Mutating a nanobody against a MAGI2 PDZ domain

The target is a PDZ domain of human membrane-associated guanylate kinase, WW and PDZ domain-containing protein 2 (MAGI2).

Target sequence: STTLKKSNMGFGFTIIGGDEPDEFLQVKSVIPDGPAAQDGKMETGDVIVYINEVCVLGHTHADVVKLFQSVPIGQSVNLVLCRGY

Starting nanobody, numbered sequentially along the chain: QVQLVESGGGSVQAGGSLRLSCAASGSVDDLATEGWYRQAPGKQRELVAAINFFGRLRYADFVKGRFTISRDNAKNTVYLQMNSLKPEDTAVYYCKAREAYYAGGPRRYDYWGQGTQVTVSS

The two are predicted to dock like this:
Amino acid sequence: STTLKKSNMGFGFTIIGGDEPDEFLQVKSVIPDGPAAQDGKMETGDVIVYINEVCVLGHTHADVVKLFQSVPIGQSVNLVLCRGY
Amino acid sequence: QVQLVESGGGSVQAGGSLRLSCAASGSVDDLATEGWYRQAPGKQRELVAAINFFGRLRYADFVKGRFTISRDNAKNTVYLQMNSLKPEDTAVYYCKAREAYYAGGPRRYDYWGQGTQVTVSS
Repeated sequence: STTLKKSNMGFGFTIIGGDEPDEFLQVKSVIPDGPAAQDGKMETGDVIVYINEVCVLGHTHADVVKLFQSVPIGQSVNLVLCRGY
Repeated sequence: QVQLVESGGGSVQAGGSLRLSCAASGSVDDLATEGWYRQAPGKQRELVAAINFFGRLRYADFVKGRFTISRDNAKNTVYLQMNSLKPEDTAVYYCKAREAYYAGGPRRYDYWGQGTQVTVSS
């Protein structure tokens, strides 16, 4: 679990997935000096399981965009990550 | 911005082979997924094959093991090896690249090449 504060550049990581119903959302990159990098818990390949109280397994890219964009700059999001690689 | 340049298309007789290449340039570190789509006259553009950043592959059902997608990360180039070609494979083949989504940021972009014609004669 991790808590990231939204900056004017977002949360400081990139994801792939959510393009097919059976495709999970995975962290691709952690941006240097961004919120995720300063937190230090997120790694490439992590599967995103929860965004706040919403289980996002099986959710689409569009659903996830809405969840992240709904968070105002300066406010935080909680993420639950799964690592198994 | 990402630019995609396809090559390797052409005419071949049924049963033949072609190898398509898609060279990517520009902000290629931002890409999550690369792949090939095709469009025959009067039909919708359809997925042929895709490969994501982690190396996971996806093929359309009609491929049936005849095509293989691969990626050379050093050259930022994705290949489609097409074997056992059939006249039904005749189409314009497009390279597509999809950006990774920057969490909390704007919408990601899809980039398309200009297409390369593949024609399979009986």

All structures and binding changes here are computed predictions, not laboratory measurements.

The first variant combines Arg56Phe in CDR2 with Gly105Pro in CDR3. Arg56 has no stable target contact, while the Gly105 backbone hydrogen-bonds to target Gln69. It seems that the pair is strongly unfavorable to predicted binding, and the starting design stays. No reliable bound structure emerges. Proline may restrict the loop's backbone, but either mutation could be responsible.

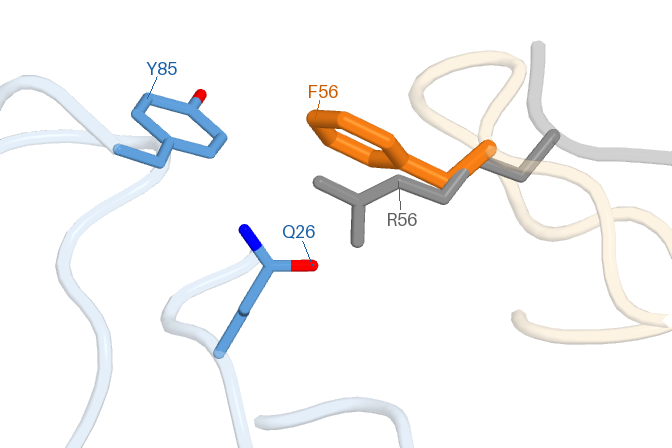
Arg56Phe near target Gln26 and Tyr85, with the old side chain gray, the new one orange and target residues blue. Only one of the repeated predictions is pictured each time, with dashes for its possible hydrogen bonds; the discussion ignores those that don't recur across predictions.

Gly105Leu alone replaces the same glycine that bonds to target Gln69. Predicted affinity increases, making this the best design so far. Leu105 trades that bond for packing against target Met9, and binder Arg56 now lies against target Glu23. A nonpolar side chain plausibly helps by covering the methionine, which glycine cannot do.

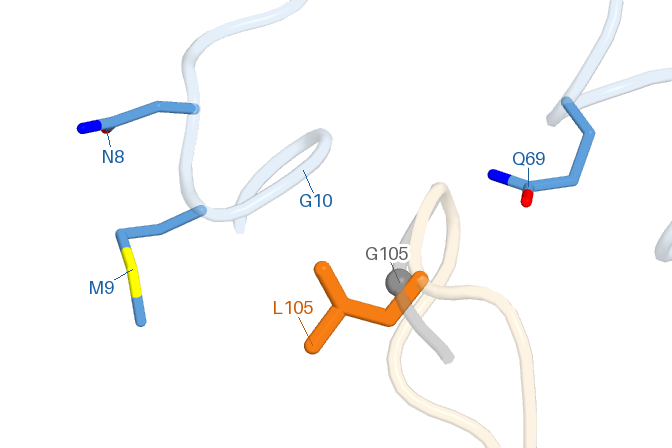
Gly105Leu with target Asn8, Met9, Gly10 and Gln69.

Ala103Trp changes a CDR3 residue that makes backbone hydrogen bonds with target Phe11 and Phe13 and packs against both, as well as Ile15 and Phe68. Judged against the best design so far, the variant's predicted hold is far looser. The complex cannot be modelled with confidence. Alanine apparently occupies a hydrophobic pocket too tight for an indole ring.

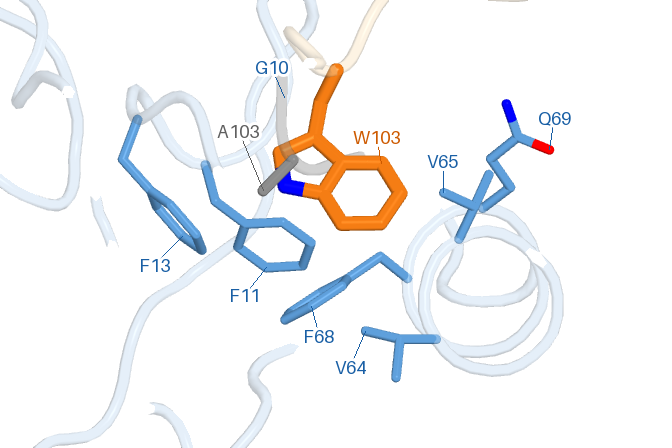
Ala103Trp with target Phe11, Phe13, Val65 and Phe68.

Tyr102Arg and Pro106Leu come together in CDR3, where Tyr102 rests on target Thr14 and Ile31, and Pro106 grazes target Val65 and Gln69. The predicted effect on binding is favorable, and both mutations are carried forward. Arg102 keeps only the Thr14 contact, while Leu106 packs against Gln69. Closer packing or a freer backbone at 106 may help, though the two contributions cannot be separated.

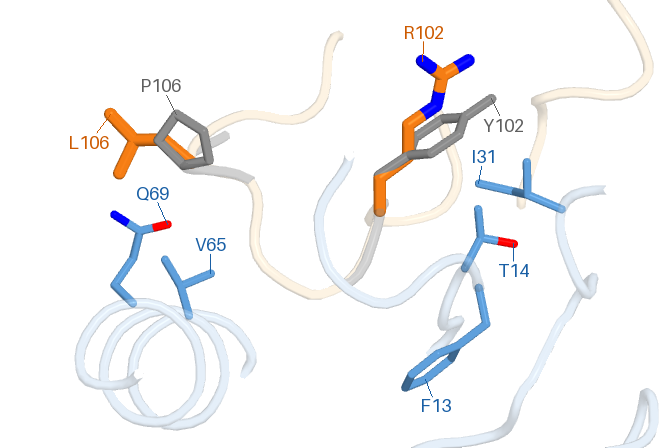
Tyr102Arg and Pro106Leu with target Thr14, Ile31, Val65 and Gln69.

Here Phe54Met in CDR2 is examined with Ala100Leu in CDR3. Phe54 sits against target Ile16, Gln26, Thr44 and Gly45, and Ala100 against target Lys28. Predicted binding is greatly diminished, and neither is kept. With no dependable structure to inspect, losing the flat ring and crowding Lys28 both remain possible causes.

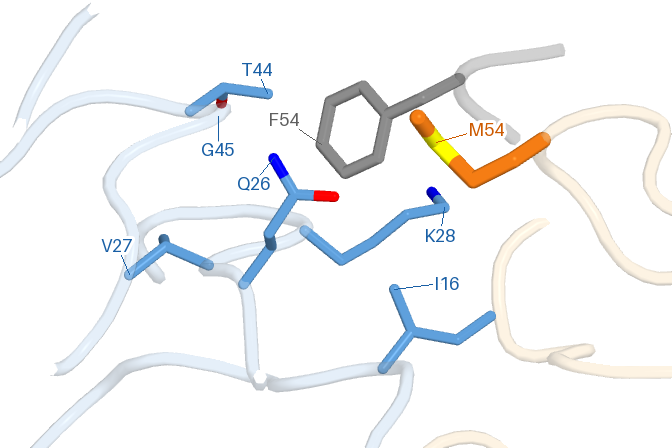
Phe54Met with target Ile16, Gln26, Thr44 and Gly45.

Arg107Asp reverses the charge of a CDR3 residue that makes no lasting target contact. It seems inconsequential for predicted binding and is not adopted. Asp107 packs against and hydrogen-bonds to target His61, but binder Phe53, Tyr101 and Leu106 lose their packing on target Ile16, Ile15 and Gln69, respectively. Gains and losses may simply cancel.

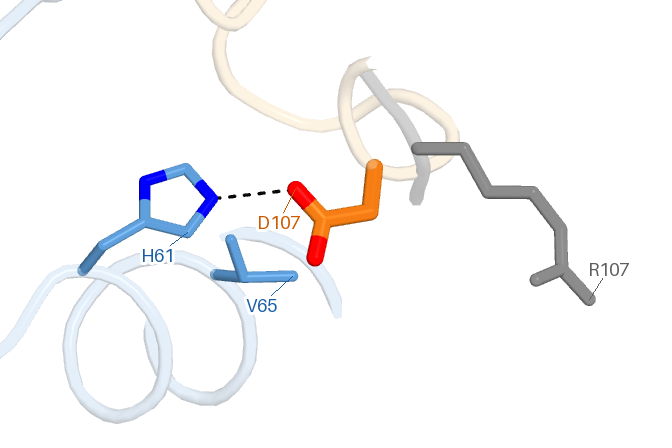
Arg107Asp with target His61 and Val65.

The next variant pairs Leu31Phe in CDR1 with Arg108Lys in CDR3. Leu31 only brushes target Lys28, whereas Arg108 forms a salt bridge with target Asp19 and both packs against and hydrogen-bonds to target His61. Predicted affinity falls sharply from the best design so far. Phe31 remains marginal, and Lys108 holds neither of arginine's partners. This suggests that positive charge alone cannot replace the broad guanidinium group, although Phe31 may share the blame.

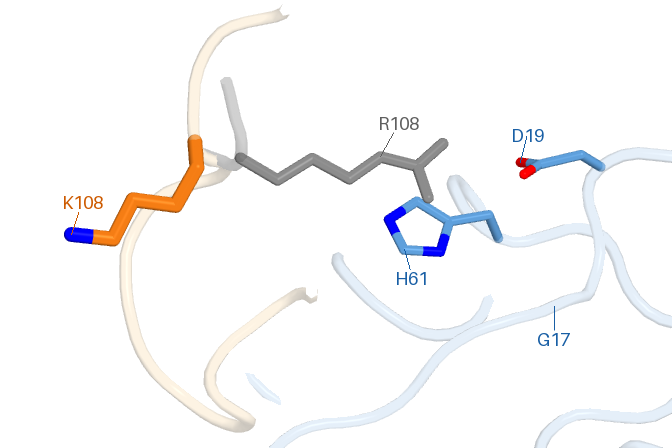
Arg108Lys with target Gly17, Asp19 and His61.

Phe53Ile and Tyr101Arg each replace an aromatic residue. Phe53 in CDR2 touches target Ile16 and Lys28; Tyr101 in CDR3 pairs its backbone with target Ile15 and packs against Ile15, His61 and Val65. The predicted hold is much looser, so both are dropped. No trustworthy binding geometry results. A charge may be unwelcome on the largely nonpolar surface under Tyr101, but that mutation is not isolated.

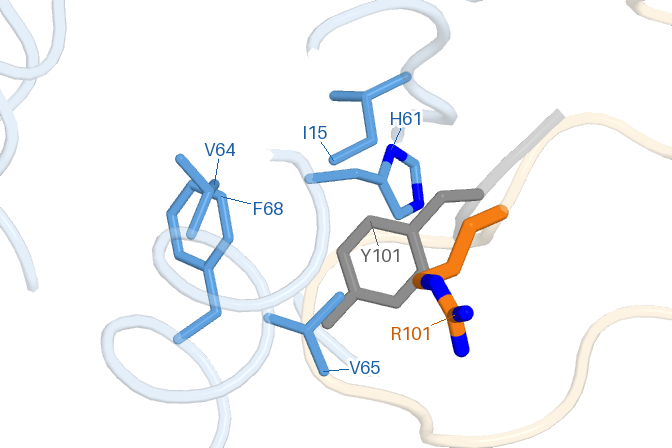
Tyr101Arg with target Ile15, His61, Val65 and Phe68.

Arg108Leu, on its own, replaces the arginine that links target Asp19 and His61. The computed call on binding is strongly unfavorable. Leu108 finds no stable partner, and new contacts elsewhere, including a salt bridge from binder Arg56 to target Asp22, do not compensate. This single mutation shows that position 108 matters, probably because arginine serves both polar partners at once.

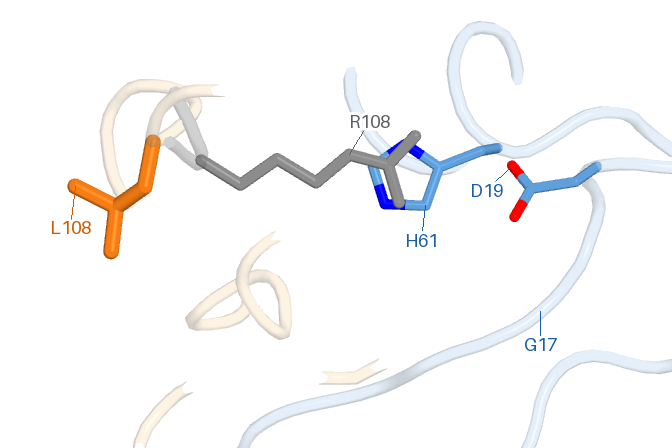
Arg108Leu with target Gly17, Asp19 and His61.

Asp30Ser removes a negative charge from a CDR1 position in slight contact with target Lys28. Predicted binding is essentially unaffected, and Asp30 stays. Serine makes the same faint contact. The aspartate forms no salt bridge with the lysine, so there is presumably little to lose.

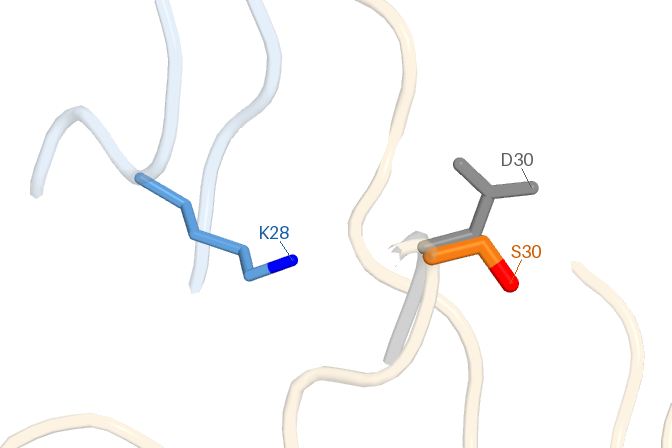
Asp30Ser with target Lys28.

Leu31Asp and Arg108Gln alter the leucine at the edge of target Lys28 and the arginine spanning target Asp19 and His61. Placed in the best design so far, they seem highly unfavorable to predicted binding. Asp31 gains a salt bridge with Lys28, and Gln108 keeps a hydrogen bond to His61 but loses Asp19. As with lysine and leucine at 108, the missing bridge to Asp19 is the likely cost, and the new ion pair does not rescue the variant.

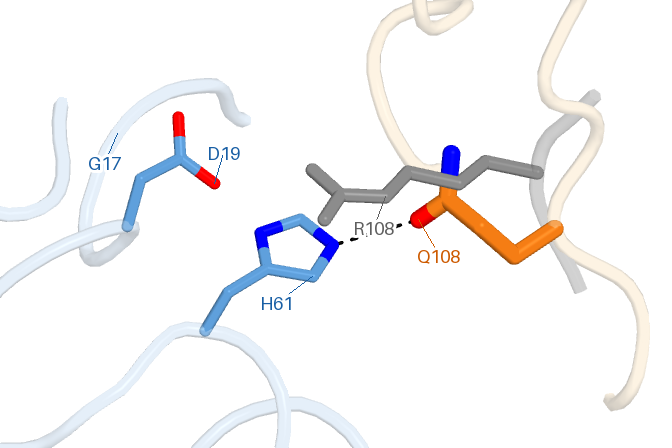
Arg108Gln with target Gly17, Asp19 and His61.

Arg56Tyr is combined with Leu106Asp. At this stage Arg56 forms a salt bridge with target Glu23, and Leu106 packs against target Gln69. Predicted affinity decreases, and neither mutation is retained. Tyr56 merely skims target Gln26, while Asp106 hydrogen-bonds to Gln69. Removing a positive charge beside the target's acidic loop is a reasonable explanation, though the aspartate may also contribute.

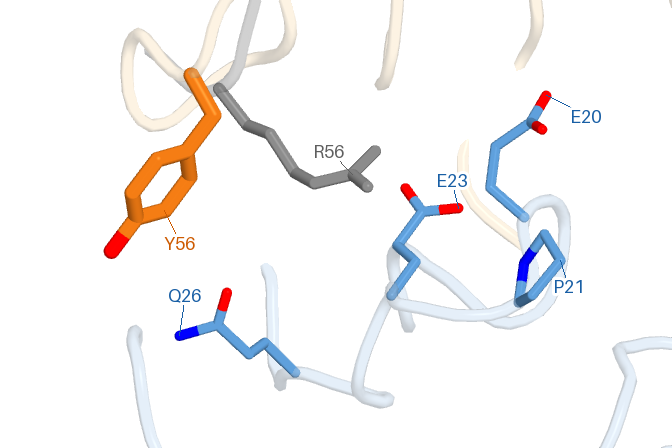
Arg56Tyr with target Glu20, Pro21, Glu23 and Gln26.

Arg102Val shortens the side chain lying on target Thr14. The predicted hold is about as firm as before, so Arg102 remains. Valine touches the same threonine, and the backbones of binder Gly104 and Leu105 gain hydrogen bonds to target Gln69. Arginine's charge therefore appears dispensable here.

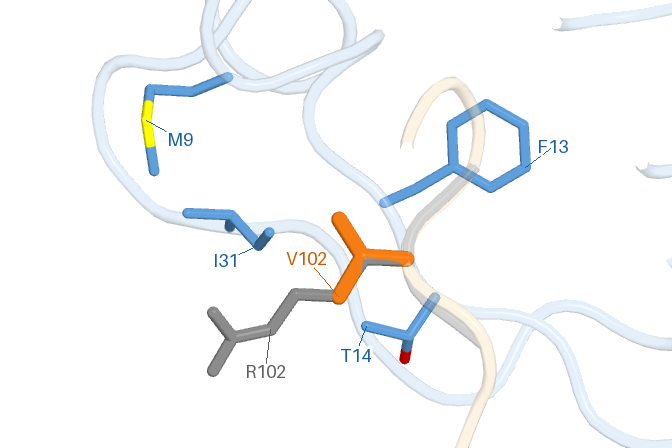
Arg102Val with target Met9, Phe13, Thr14 and Ile31.

Arg98Lys and Ala103Lys both fall in CDR3. Arg98 forms a salt bridge with target Asp19, and Ala103 nestles among target Phe11, Phe13, Ile15 and Phe68. The predicted verdict on binding is very unfavorable, and no credible complex is obtained. Like tryptophan, lysine is probably too large at 103, and it also brings charge to a nonpolar pocket. The effect of Arg98Lys alone is unknown.

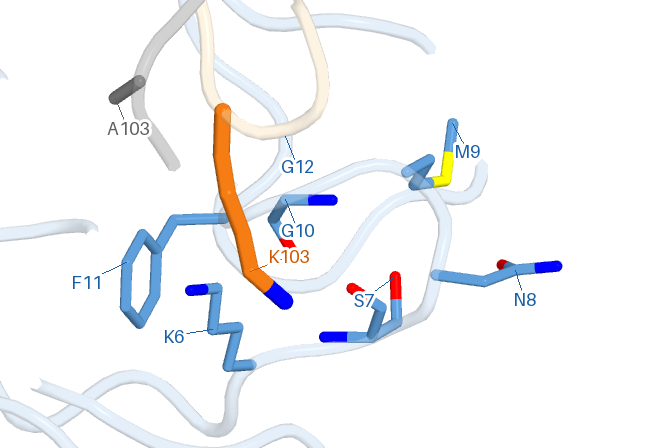
Ala103Lys, laid onto the earlier design's pose, with target Lys6, Met9, Gly10 and Phe11.

Here Ala32Gly in CDR1 is examined together with Arg107Asp. Ala32 packs against target Ile16, while Arg107 has no steady partner. Predicted binding is enhanced, and both mutations enter the best design so far. Gly32 has little contact with Ile16, but the backbone of neighboring Leu31 now hydrogen-bonds to target Lys28. Asp107 bonds to target His61 and rests on Val65. Since Arg107Asp alone is neutral, the gain appears to need Gly32, perhaps to let CDR1 settle differently; whether it also needs Asp107 is untested.

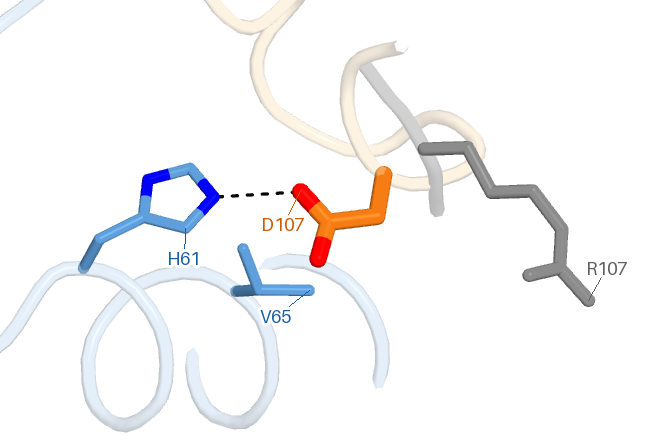
Arg107Asp with target His61 and Val65.

Phe54Ile and Tyr101Ile replace the rings lying on target Ile16, Gln26, Thr44 and Gly45 and on target Ile15, His61 and Val65, respectively. The pair seems severely unfavorable to predicted binding and is discarded. The bound arrangement is too uncertain to read. Isoleucine is hydrophobic, but its branched shape may cover these surfaces poorly at either position or both.

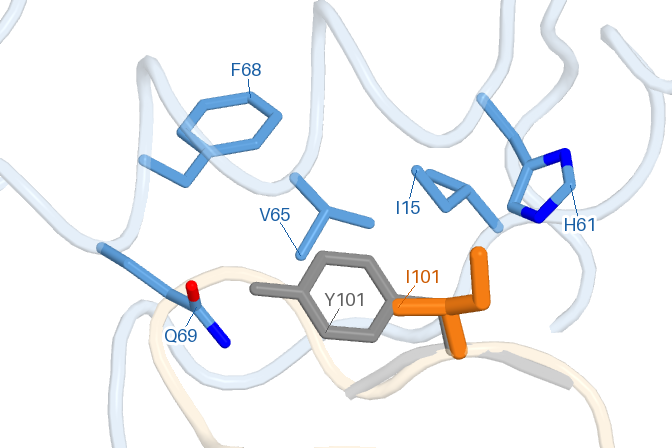
Tyr101Ile with target Ile15, His61, Val65 and Phe68.

Thr33Ser in CDR1 accompanies Leu106Trp. Thr33 makes no consistent target contact, and Leu106 now only grazes target Gln69. Predicted affinity roughly matches the best design so far, which is left unchanged. Ser33 stays out of contact and Trp106 also just grazes Gln69, suggesting that the extra bulk points away from the target.

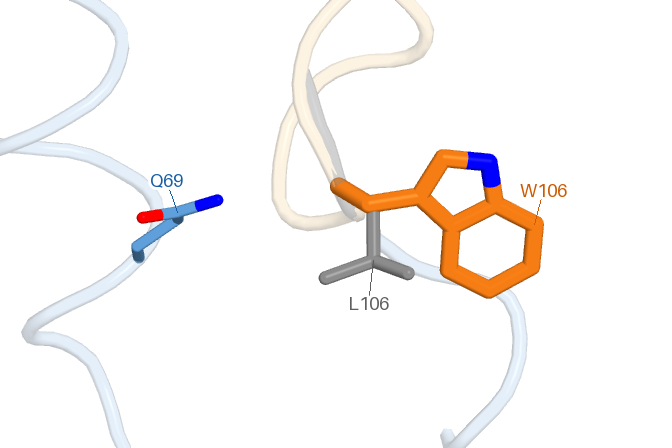
Leu106Trp with target Gln69.

Phe54Leu alone replaces the ring covering target Ile16, Gln26, Thr44 and Gly45. The predicted hold is looser, and Phe54 stays. Leucine retains Ile16 and Gln26 but no longer reaches Thr44 or Gly45. The broad ring seems needed to span this patch, which also fits the variants carrying methionine or isoleucine here.

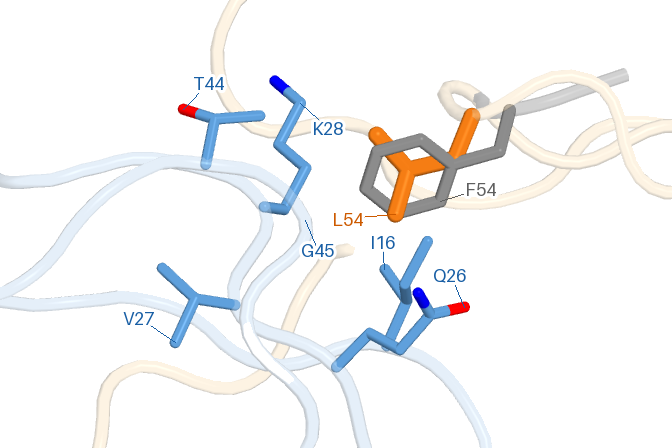
Phe54Leu with target Ile16, Gln26, Thr44 and Gly45.

The best design overall carries Ala32Gly, Tyr102Arg, Gly105Leu, Pro106Leu and Arg107Asp. It is predicted to bind far better than the starting nanobody, with a confidently modelled interface.

Final sequence: QVQLVESGGGSVQAGGSLRLSCAASGSVDDLGTEGWYRQAPGKQRELVAAINFFGRLRYADFVKGRFTISRDNAKNTVYLQMNSLKPEDTAVYYCKAREAYRAGLLDRYDYWGQGTQVTVSS

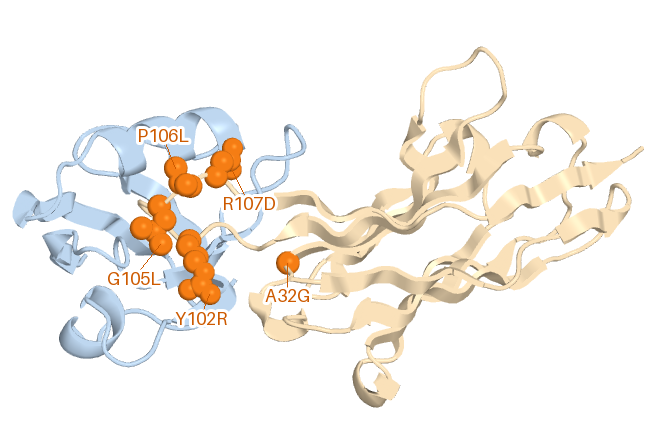
The final complex, with the target pale blue, the binder pale orange and side chains that differ from the start as orange spheres.

For this target, the predictions favor a CDR3 whose backbone pairs with target Phe11, Phe13 and Ile15. Along it they favor small Ala103 in the hydrophobic pocket, Leu105 against target Met9, and Tyr101 over target His61 and Val65, although the tyrosine is never changed alone. In CDR2 they favor aromatic Phe54 across the patch from target Ile16 to Gly45.

The target's acidic loop appears to want arginines: above all binder Arg108, joining Asp19 to His61, with less direct evidence for binder Arg98 at Asp19 and Arg56 and Arg58 around Glu20 to Glu23. Binder Gly32 with Asp107 is favored as a pair, while positions 30, 33, 102 and 106 tolerate some change. The predictions argue against enlarging Ala103, shrinking Phe54 or replacing Arg108, even with lysine.